# Side-chain swaps in an antibody against ribosomal protein bS6

The target, small ribosomal subunit protein bS6 from a gammaproteobacterium: MDNVMKFYELLLMFDVNQDESTTTSTVDKYKSIIENKKGSVDRQEDWGTIKLAYMINKNNKARYILLNFQGNNEILDELTNLIKFNDSIIRHIFINQEQKITEPSIMMSNKERA

The starting antibody Fv: VH: QVQLVQSGAEVKKPGSSVKVSCKASGGTFRNSAVSWVRQAPGQGLEWMGWIIPAADFDNYAQKFQGRVIITADESSNTAYMELNSLKSEDTAVYYCAKTPSPSGSFFGDLLSLQLEIWGQGTMVTVSS VL: DIVLTQTPLSLPVSLGDQASISCRSSQSLLDKNIVNFLHWYLQKPGQSPKLLIYKISNRASGVPDRFSGSGSGTDFTLKISRVEAEDLGVYFCSQSNILLPITFGAGTKLELK

Computed backbone of the complex, before any changes:
């Protein structure tokens, strides 16, 4: 039994053939689930549409959304289930973090990534 | 200072499997990605796959899909690569290598995936 | 797949020479919002590869300042201002992306004339 809130980073890759409002609605739904179950969303970034080096499920582009949040196993289980049944999400990765992350990443900088 | 120590050389018959271990000492695999890279005699480097031990995600090169299994045991700071259905062309040195362990965002700070620390390599010879 | 083409494949030098190694990618690494990064590794005879340069131009810890990396788009260069005996070996360029396969160039062997 693990009700302890832990820090997570979630990377989502969305099919770009979906309406932009559908992607936004999906992310908002996930944020609401986190918050309604007493978690919190610490950071959200939209990296935009990025060309993939390889085709993934016949996609050569994806929209990347990055979330940092606090949640427990109940939150992760629910999000994982919803993500698995959402055909517009090409890939997802959860990373357990040791601390809260709020600062913008290098992907949100106007400076060259190097 | 983190070091990666790999298991010893192995000689295998075609059709069998090999499991190579990679133990972190002086640190941990937490908050990093661990790749497996092989090098056939006289050849270049070939990436096989990686695992993020802090996550439930691994990824394999297309060539090895269905034959390679990469795992990690956080309690022992050890990663493993198992290659099944061995063929003579699988004769190579197998390296484990890890990215830096950032203090911040994994995807934001480690997107580049440079392989900072490499194990000493494990020779696997496949011969009848 | 992103293909990295290294030239030359063999680079004979005398100690003290300047050396320049090229890596060309089949696709731009820095344009069109592509999230791919270019690195350089050195494998000395009988040793494991070691990280030399990451993200085009950043030297890894302990790497002498005679090594420099540069480039953009599809064209990348590793330069050694004065070759020393310890620099001999095979140099590999590599590109990486968190969700996609890592690829390596075929290598450039830096060797004595």
């Amino acid at each position: 039994m693990d009700n302890v809130m832990k820090f997570y980073e979630l990377l989502l890759m969305f099919d770009v053939n979906q309406d932009e409002s559908t992607t936004t609605s999906t992310v908002d739904k996930y944020k609401s689930i986190i918050e309604n179950k007493k978690g919190s969303v610490d950071r959200q970034e939209d990296w935009g549409t990025i060309k993939l080096a390889y085709m993934i499920n016949k996609n050569n582009k994806a929209r990347y959304i990055l979330l940092n949040f606090q949640g427990n196993n109940e939150i992760l289980d629910e999000l994982t289930n919803l993500i698995k049944f959402n055909d517009s999400i090409i890939r997802h990765i959860f990373i357990n973090q040791e601390q809260k992350i709020t600062e913008p990443s290098i992907m949100m900088s106007n400076k060259e990534r190097a | 200072q983190v070091q990666l120590v790999q298991s010893g050389a192995e000689v295998k018959k075609p059709g069998s499997s090999v499991k190579v271990s990679c133990k972190a000492s002086g640190g941990t695999f937490r908050n990093s990605a661990v790749s497996w890279v092989r090098q056939a005699p006289g050849q270049g480097l070939e990436w096989m796959g990686w695992i993020i031990p802090a996550a439930d995600f691994d990824n394999y090169a297309q060539k090895f899909q269905g034959r390679v299994i990469i795992t990690a045991d956080e309690s022992s700071n050890t990663a493993y690569m198992e290659l099944n259905s061995l063929k003579s062309e699988d004769t190579a040195v197998y390296y484990c290598a890890k990215t830096p362990s950032p203090s911040g965002s994994f995807f934001g700070d480690l997107l580049s995936l440079q392989l900072e620390i490499w194990g000493q390599g494990t020779m696997v010879t496949v011969s009848s | 797949d992103i293909v990295l083409t290294q030239t030359p494949l063999s680079l004979p030098v005398s100690l003290g020479d300047q050396a320049s190694i090229s890596c060309r990618s089949s696709q731009s690494l820095l344009d069109k919002n592509i999230v791919n990064f270019l690195h350089w590794y050195l494998q000395k005879p009988g040793q494991s590869p070691k990280l030399l340069i990451y993200k085009i131009s950043n030297r890894a810890s302990g790497v002498p300042d005679r090594f420099s990396g540069s480039g953009s788009g599809t064209d990348f260069t590793l330069k050694i201002s004065r070759v020393e005996a310890e620099d001999l070996g095979v140099y590999f360029c590599s590109q990486s992306n968190i969700l996609l396969p890592i690829t390596f160039g075929a290598g450039t062997k830096l060797e004595l004339k």

The site spans strands bearing nonpolar Leu11, Leu66, Ile93 and Ile95 and charged Glu9 and Arg43, plus loops carrying Tyr54, Ile106 and Met107. Numbering is sequential along each chain. Antibody residues are marked VH or VL, and all others are the target's.

Every structure and outcome here is computed, and none has been confirmed by experiment. Each variant is compared with the template, the best design so far.

## VH G108E/VL I98F

What do glutamate in CDR-H3 and phenylalanine in CDR-L3 bring? The modelled interaction gets stronger, and this becomes the template. Where glycine only grazed the target, VH Glu108 forms a salt bridge with Arg43 and hydrogen-bonds to the Ile106 backbone. VL Phe98 reaches Leu11, whereas isoleucine had no lasting contact. Either swap could contribute.

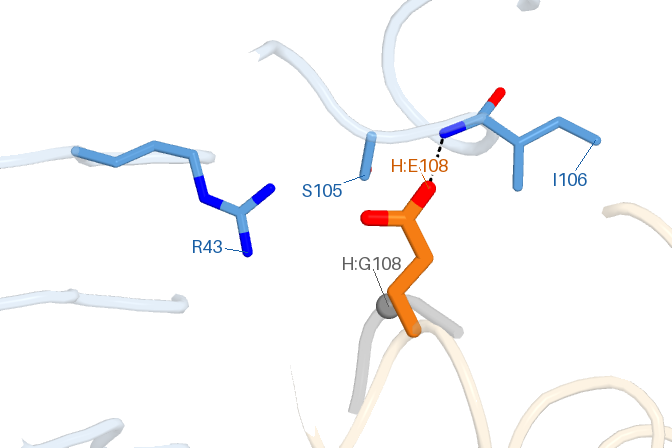
VH G108E, with the old side chain gray, the new one orange, and target Arg43, Ser105 and Ile106 blue. These views use one predicted model apiece and draw its polar contacts as dashes; the description keeps to bonds found in a majority of the models.

## VH F107M

Can methionine replace this CDR-H3 ring? The calculation disfavors it. Like phenylalanine, it lies against Glu9, Leu11, Leu66, Ile93 and Ile95, but VH Phe106 loses its backbone hydrogen bonds and VH Glu108 its salt bridge. The rigid ring may hold its neighbours in place.

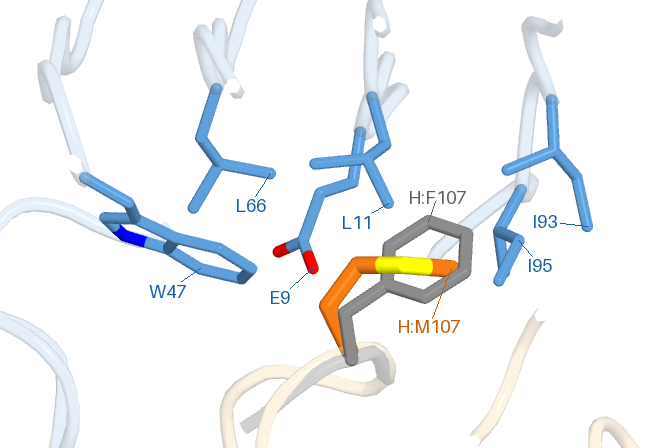
VH F107M among target Glu9, Leu11, Leu66, Ile93 and Ile95.

## VH F106I/VL K32E

How do isoleucine in CDR-H3 and a charge reversal in CDR-L1 fare? This variant is less likely to bind, by the model. VH Ile106 still meets Ile95 and Glu9 but loses the backbone hydrogen bond to Gln97. VL Glu32 gives up lysine's faint contact with Asn110 and Lys111. The two effects cannot be separated.

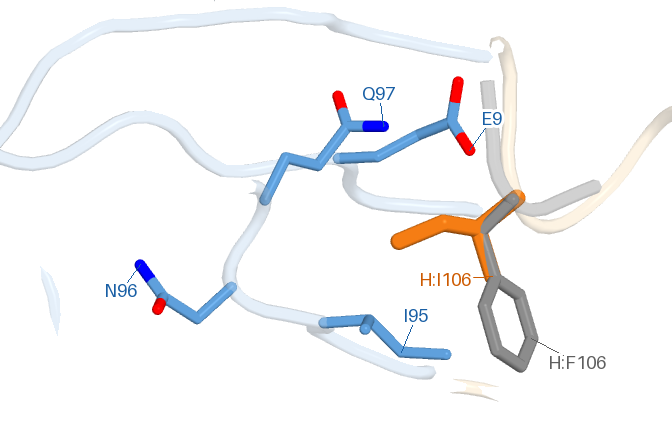
VH F106I beside target Glu9, Ile95 and Gln97.

## VH F57M/VL L100I

What about methionine in CDR-H2 with isoleucine in CDR-L3? The pair is computed to be favorable and joins the template. VH Met57 keeps the ring's contact with Ile93 but drops Met13 and Arg91, while VL Ile100 loses leucine's contact with Lys51. These losses do not explain the gain.

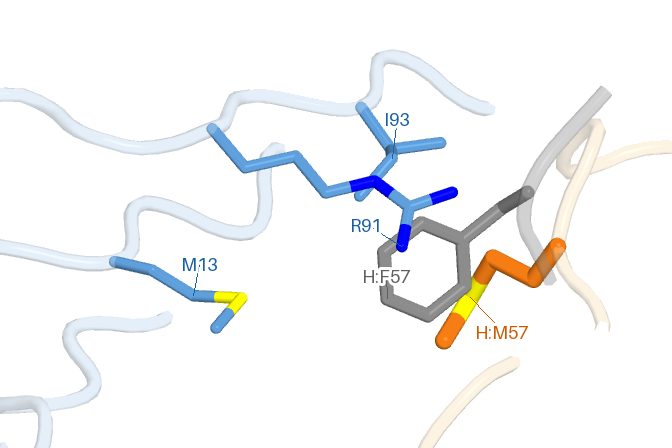
VH F57M near target Met13, Arg91 and Ile93.

## VH A54N/VL I100Q

Do amide side chains suit CDR-H2 and CDR-L3 here? The modelled interaction gets weaker, so the template stands. VH Ala54 brushed Ile95, while asparagine finds no steady partner. VL Gln100 skims Lys51 and Ala53, where isoleucine made no regular contact. Such small changes leave the cause unclear.

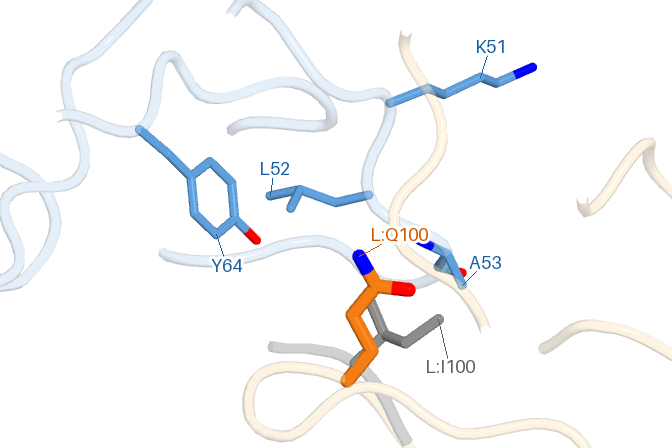
VL I100Q near target Lys51 and Ala53, with the old binder laid onto the new pose.

## VH P100Q/VL V35I

What follows from glutamine in CDR-H3 and isoleucine in CDR-L1? The calculation strongly disfavors the variant. VL Ile35 keeps valine's contact with Met107 and adds Ile106, and neither residue at VH 100 engages the target. Proline restricts the backbone, so its removal may unsettle CDR-H3, though the contacts do not show this.

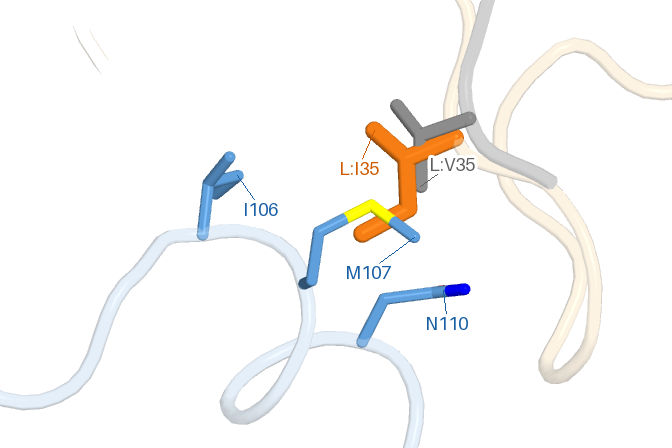
VL V35I beside target Ile106, Met107 and Asn110.

## VL V35I/I100Q

What happens when these two VL swaps are paired? The modelled interaction is about the same, and neither is kept. VL Ile35 meets Ile106 and Asn110 instead of Met107, and VL 100 stays unengaged. Since VL V35I is tolerated here, VH P100Q probably caused the preceding drop.

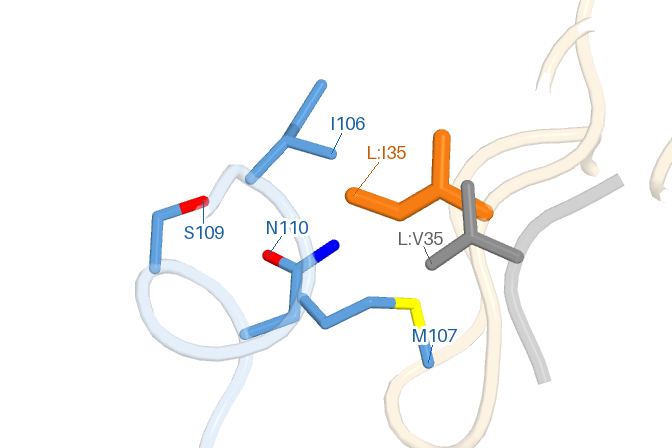
VL V35I with target Ile106, Met107, Ser109 and Asn110.

## VL I100Q

Does this glutamine matter alone? Predicted binding hardly changes, and the template keeps isoleucine. Glutamine gains a hydrogen bond to the Lys51 backbone, perhaps only repaying the cost of shedding water. This points to VH A54N as the likelier liability in that earlier pair.

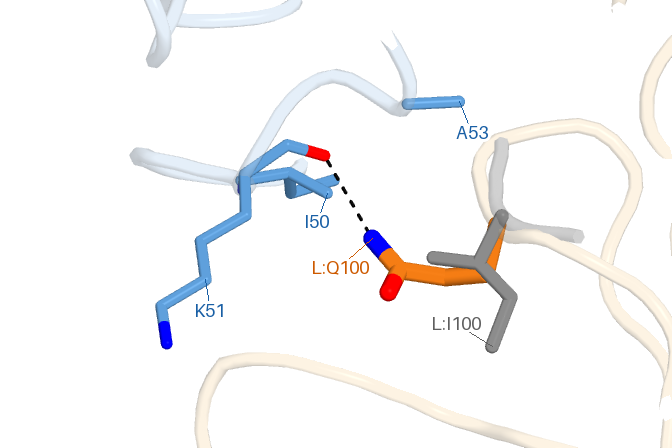
VL I100Q beside target Ile50, Lys51 and Ala53.

## VH S105A/VL I34V

What if CDR-H3 and CDR-L1 each get a slightly smaller side chain? Binding becomes far less likely, by the model. VH Ser105 hydrogen-bonds to Glu9 and Arg43, which alanine's side chain cannot do, whereas VL Ile34 has no steady contact in the template. The missing hydroxyl is the likelier cause, but the variant cannot be placed reliably on the target.

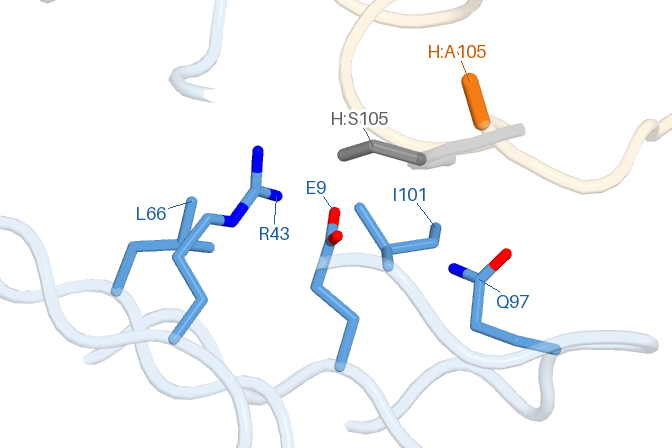
VH S105A with target Glu9, Arg43 and Ile101.

## VL L30K

How does lysine do in CDR-L1? It is favored by the calculation and enters the template. Leucine rested against Glu112, while lysine only brushes Ser109 and Asn110. Elsewhere, VH Asp58 gains a hydrogen bond to Tyr54. A positive charge may suit the neighbourhood of Glu112, although no salt bridge appears.

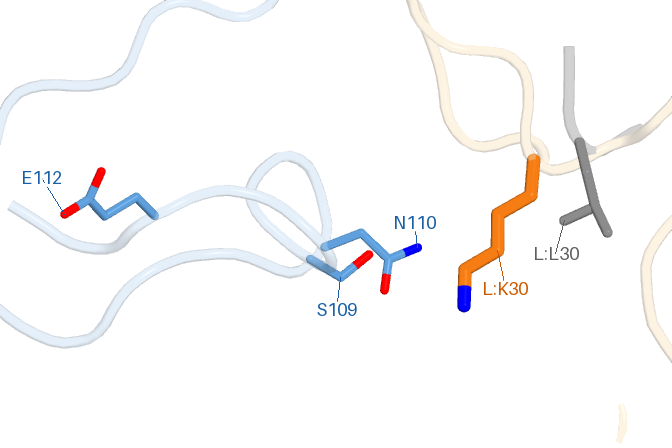
VL L30K near target Ser109, Asn110 and Glu112.

## VH G104D/F106L

Can CDR-H3 take aspartate and leucine together? The pair is computed to be highly unfavorable, and no trustworthy arrangement emerges. In the template, VH Gly104 sits close to Gln97, Gln99 and Ile101, and VH Phe106 covers Ile95. Aspartate may crowd the loop, or leucine may cover that surface poorly.

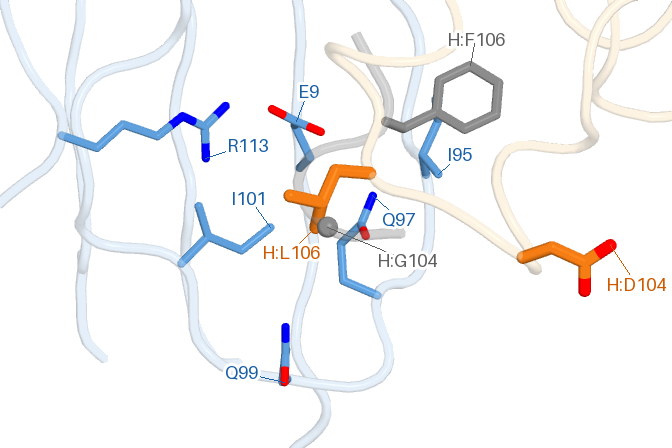
VH G104D/F106L with target Glu9, Ile95, Gln97, Gln99 and Ile101.

## VH E108A

What does alanine do in place of this CDR-H3 glutamate? The modelled interaction weakens, so glutamate stays. Alanine loses the Arg43 salt bridge and only grazes target Glu9, Trp47 and Ser105. This single swap shows that glutamate contributes, probably through charge pairing.

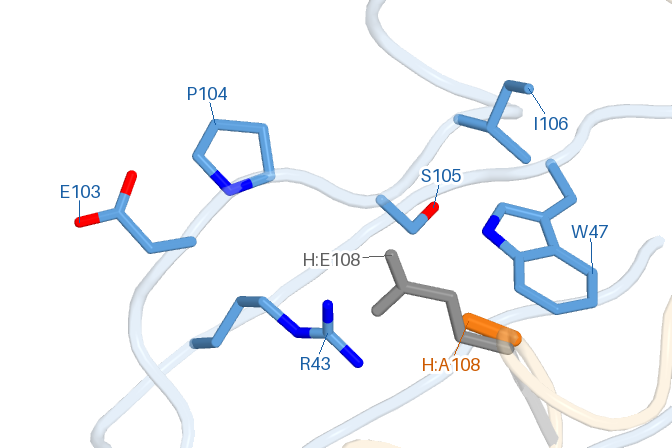
VH E108A near target Arg43, Trp47 and Ser105.

## VH D56E/F107L

How do a longer acid in CDR-H2 and leucine in CDR-H3 fare? The model finds binding much less likely and offers no dependable structure. In the template, VH Asp56 makes a backbone hydrogen bond with Arg91, and VH Phe107 spans the nonpolar strand patch. Losing the ring would fit the methionine result, but neither swap is isolated.

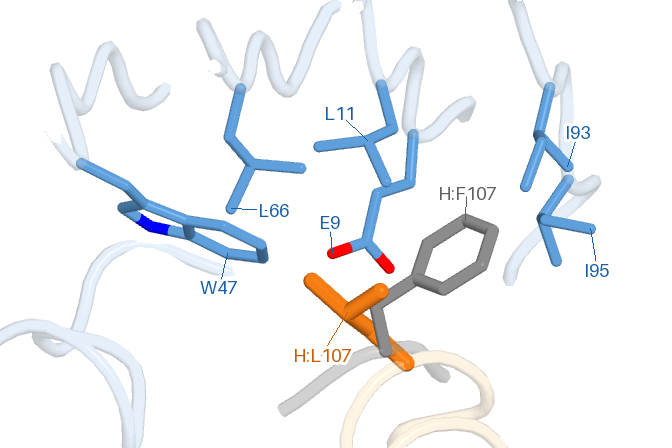
VH F107L among target Leu11, Leu66, Ile93 and Ile95.

## VH A54T/S105D

What comes of threonine in CDR-H2 with aspartate in CDR-H3? The variant is heavily disfavored by the calculation, and its placement is uncertain. Aspartate at VH 105 might pair with Arg43, but it replaces a hydrogen-bond donor with a negative charge beside Glu9. Added bulk at VH 54, near Ile95, may also count.

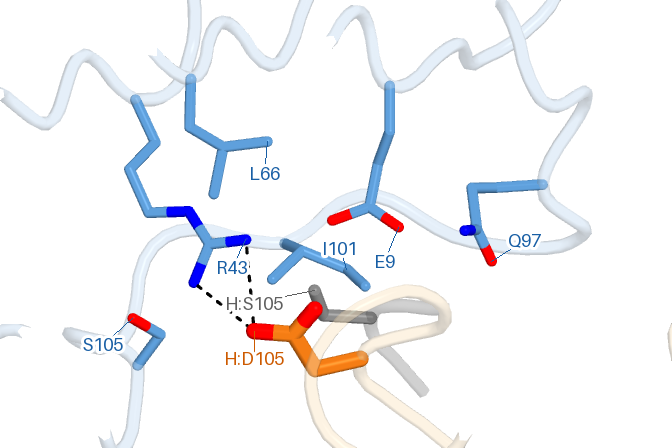
VH S105D with target Glu9, Arg43 and Ile101.

## What bS6 wants from a binder

The best design carries VH F57M/G108E and VL L30K/I98F/L100I: VH: QVQLVQSGAEVKKPGSSVKVSCKASGGTFRNSAVSWVRQAPGQGLEWMGWIIPAADMDNYAQKFQGRVIITADESSNTAYMELNSLKSEDTAVYYCAKTPSPSGSFFEDLLSLQLEIWGQGTMVTVSS VL: DIVLTQTPLSLPVSLGDQASISCRSSQSLKDKNIVNFLHWYLQKPGQSPKLLIYKISNRASGVPDRFSGSGSGTDFTLKISRVEAEDLGVYFCSQSNFLIPITFGAGTKLELK

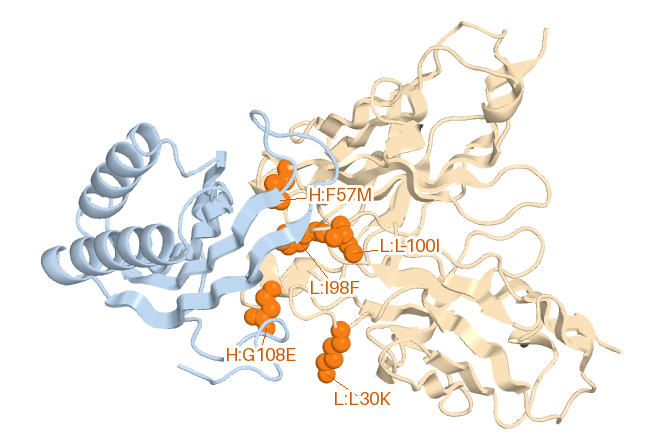
The whole complex, with the target pale blue, the binder pale orange and the swapped side chains as orange spheres.

By the model, this design is far more likely to bind than the start, and its interface is confidently predicted.

The predictions favor a CDR-H3 that serves both the nonpolar and the charged parts of the strands. That means phenylalanine at VH 107 over Leu11, Leu66, Ile93 and Ile95, and an acid at VH 108 facing Arg43. Paired swaps also suggest keeping a small hydroxyl at VH 105 for Glu9 and Arg43, and phenylalanine at VH 106 against Ile95. Around this core, nonpolar VH Leu111, VL Ile34 and VL Val35 cover Met107. At the edge, VL 30 prefers lysine to leucine, and VL 100 accepts isoleucine or glutamine.

The predictions argue against trading the VH 107 ring for a flexible chain or removing the VH 108 charge. Less directly, they discourage alanine or aspartate at VH 105, enlarging VH Ala54 or VH Gly104, and replacing VH Pro100, which may shape the loop without touching the target.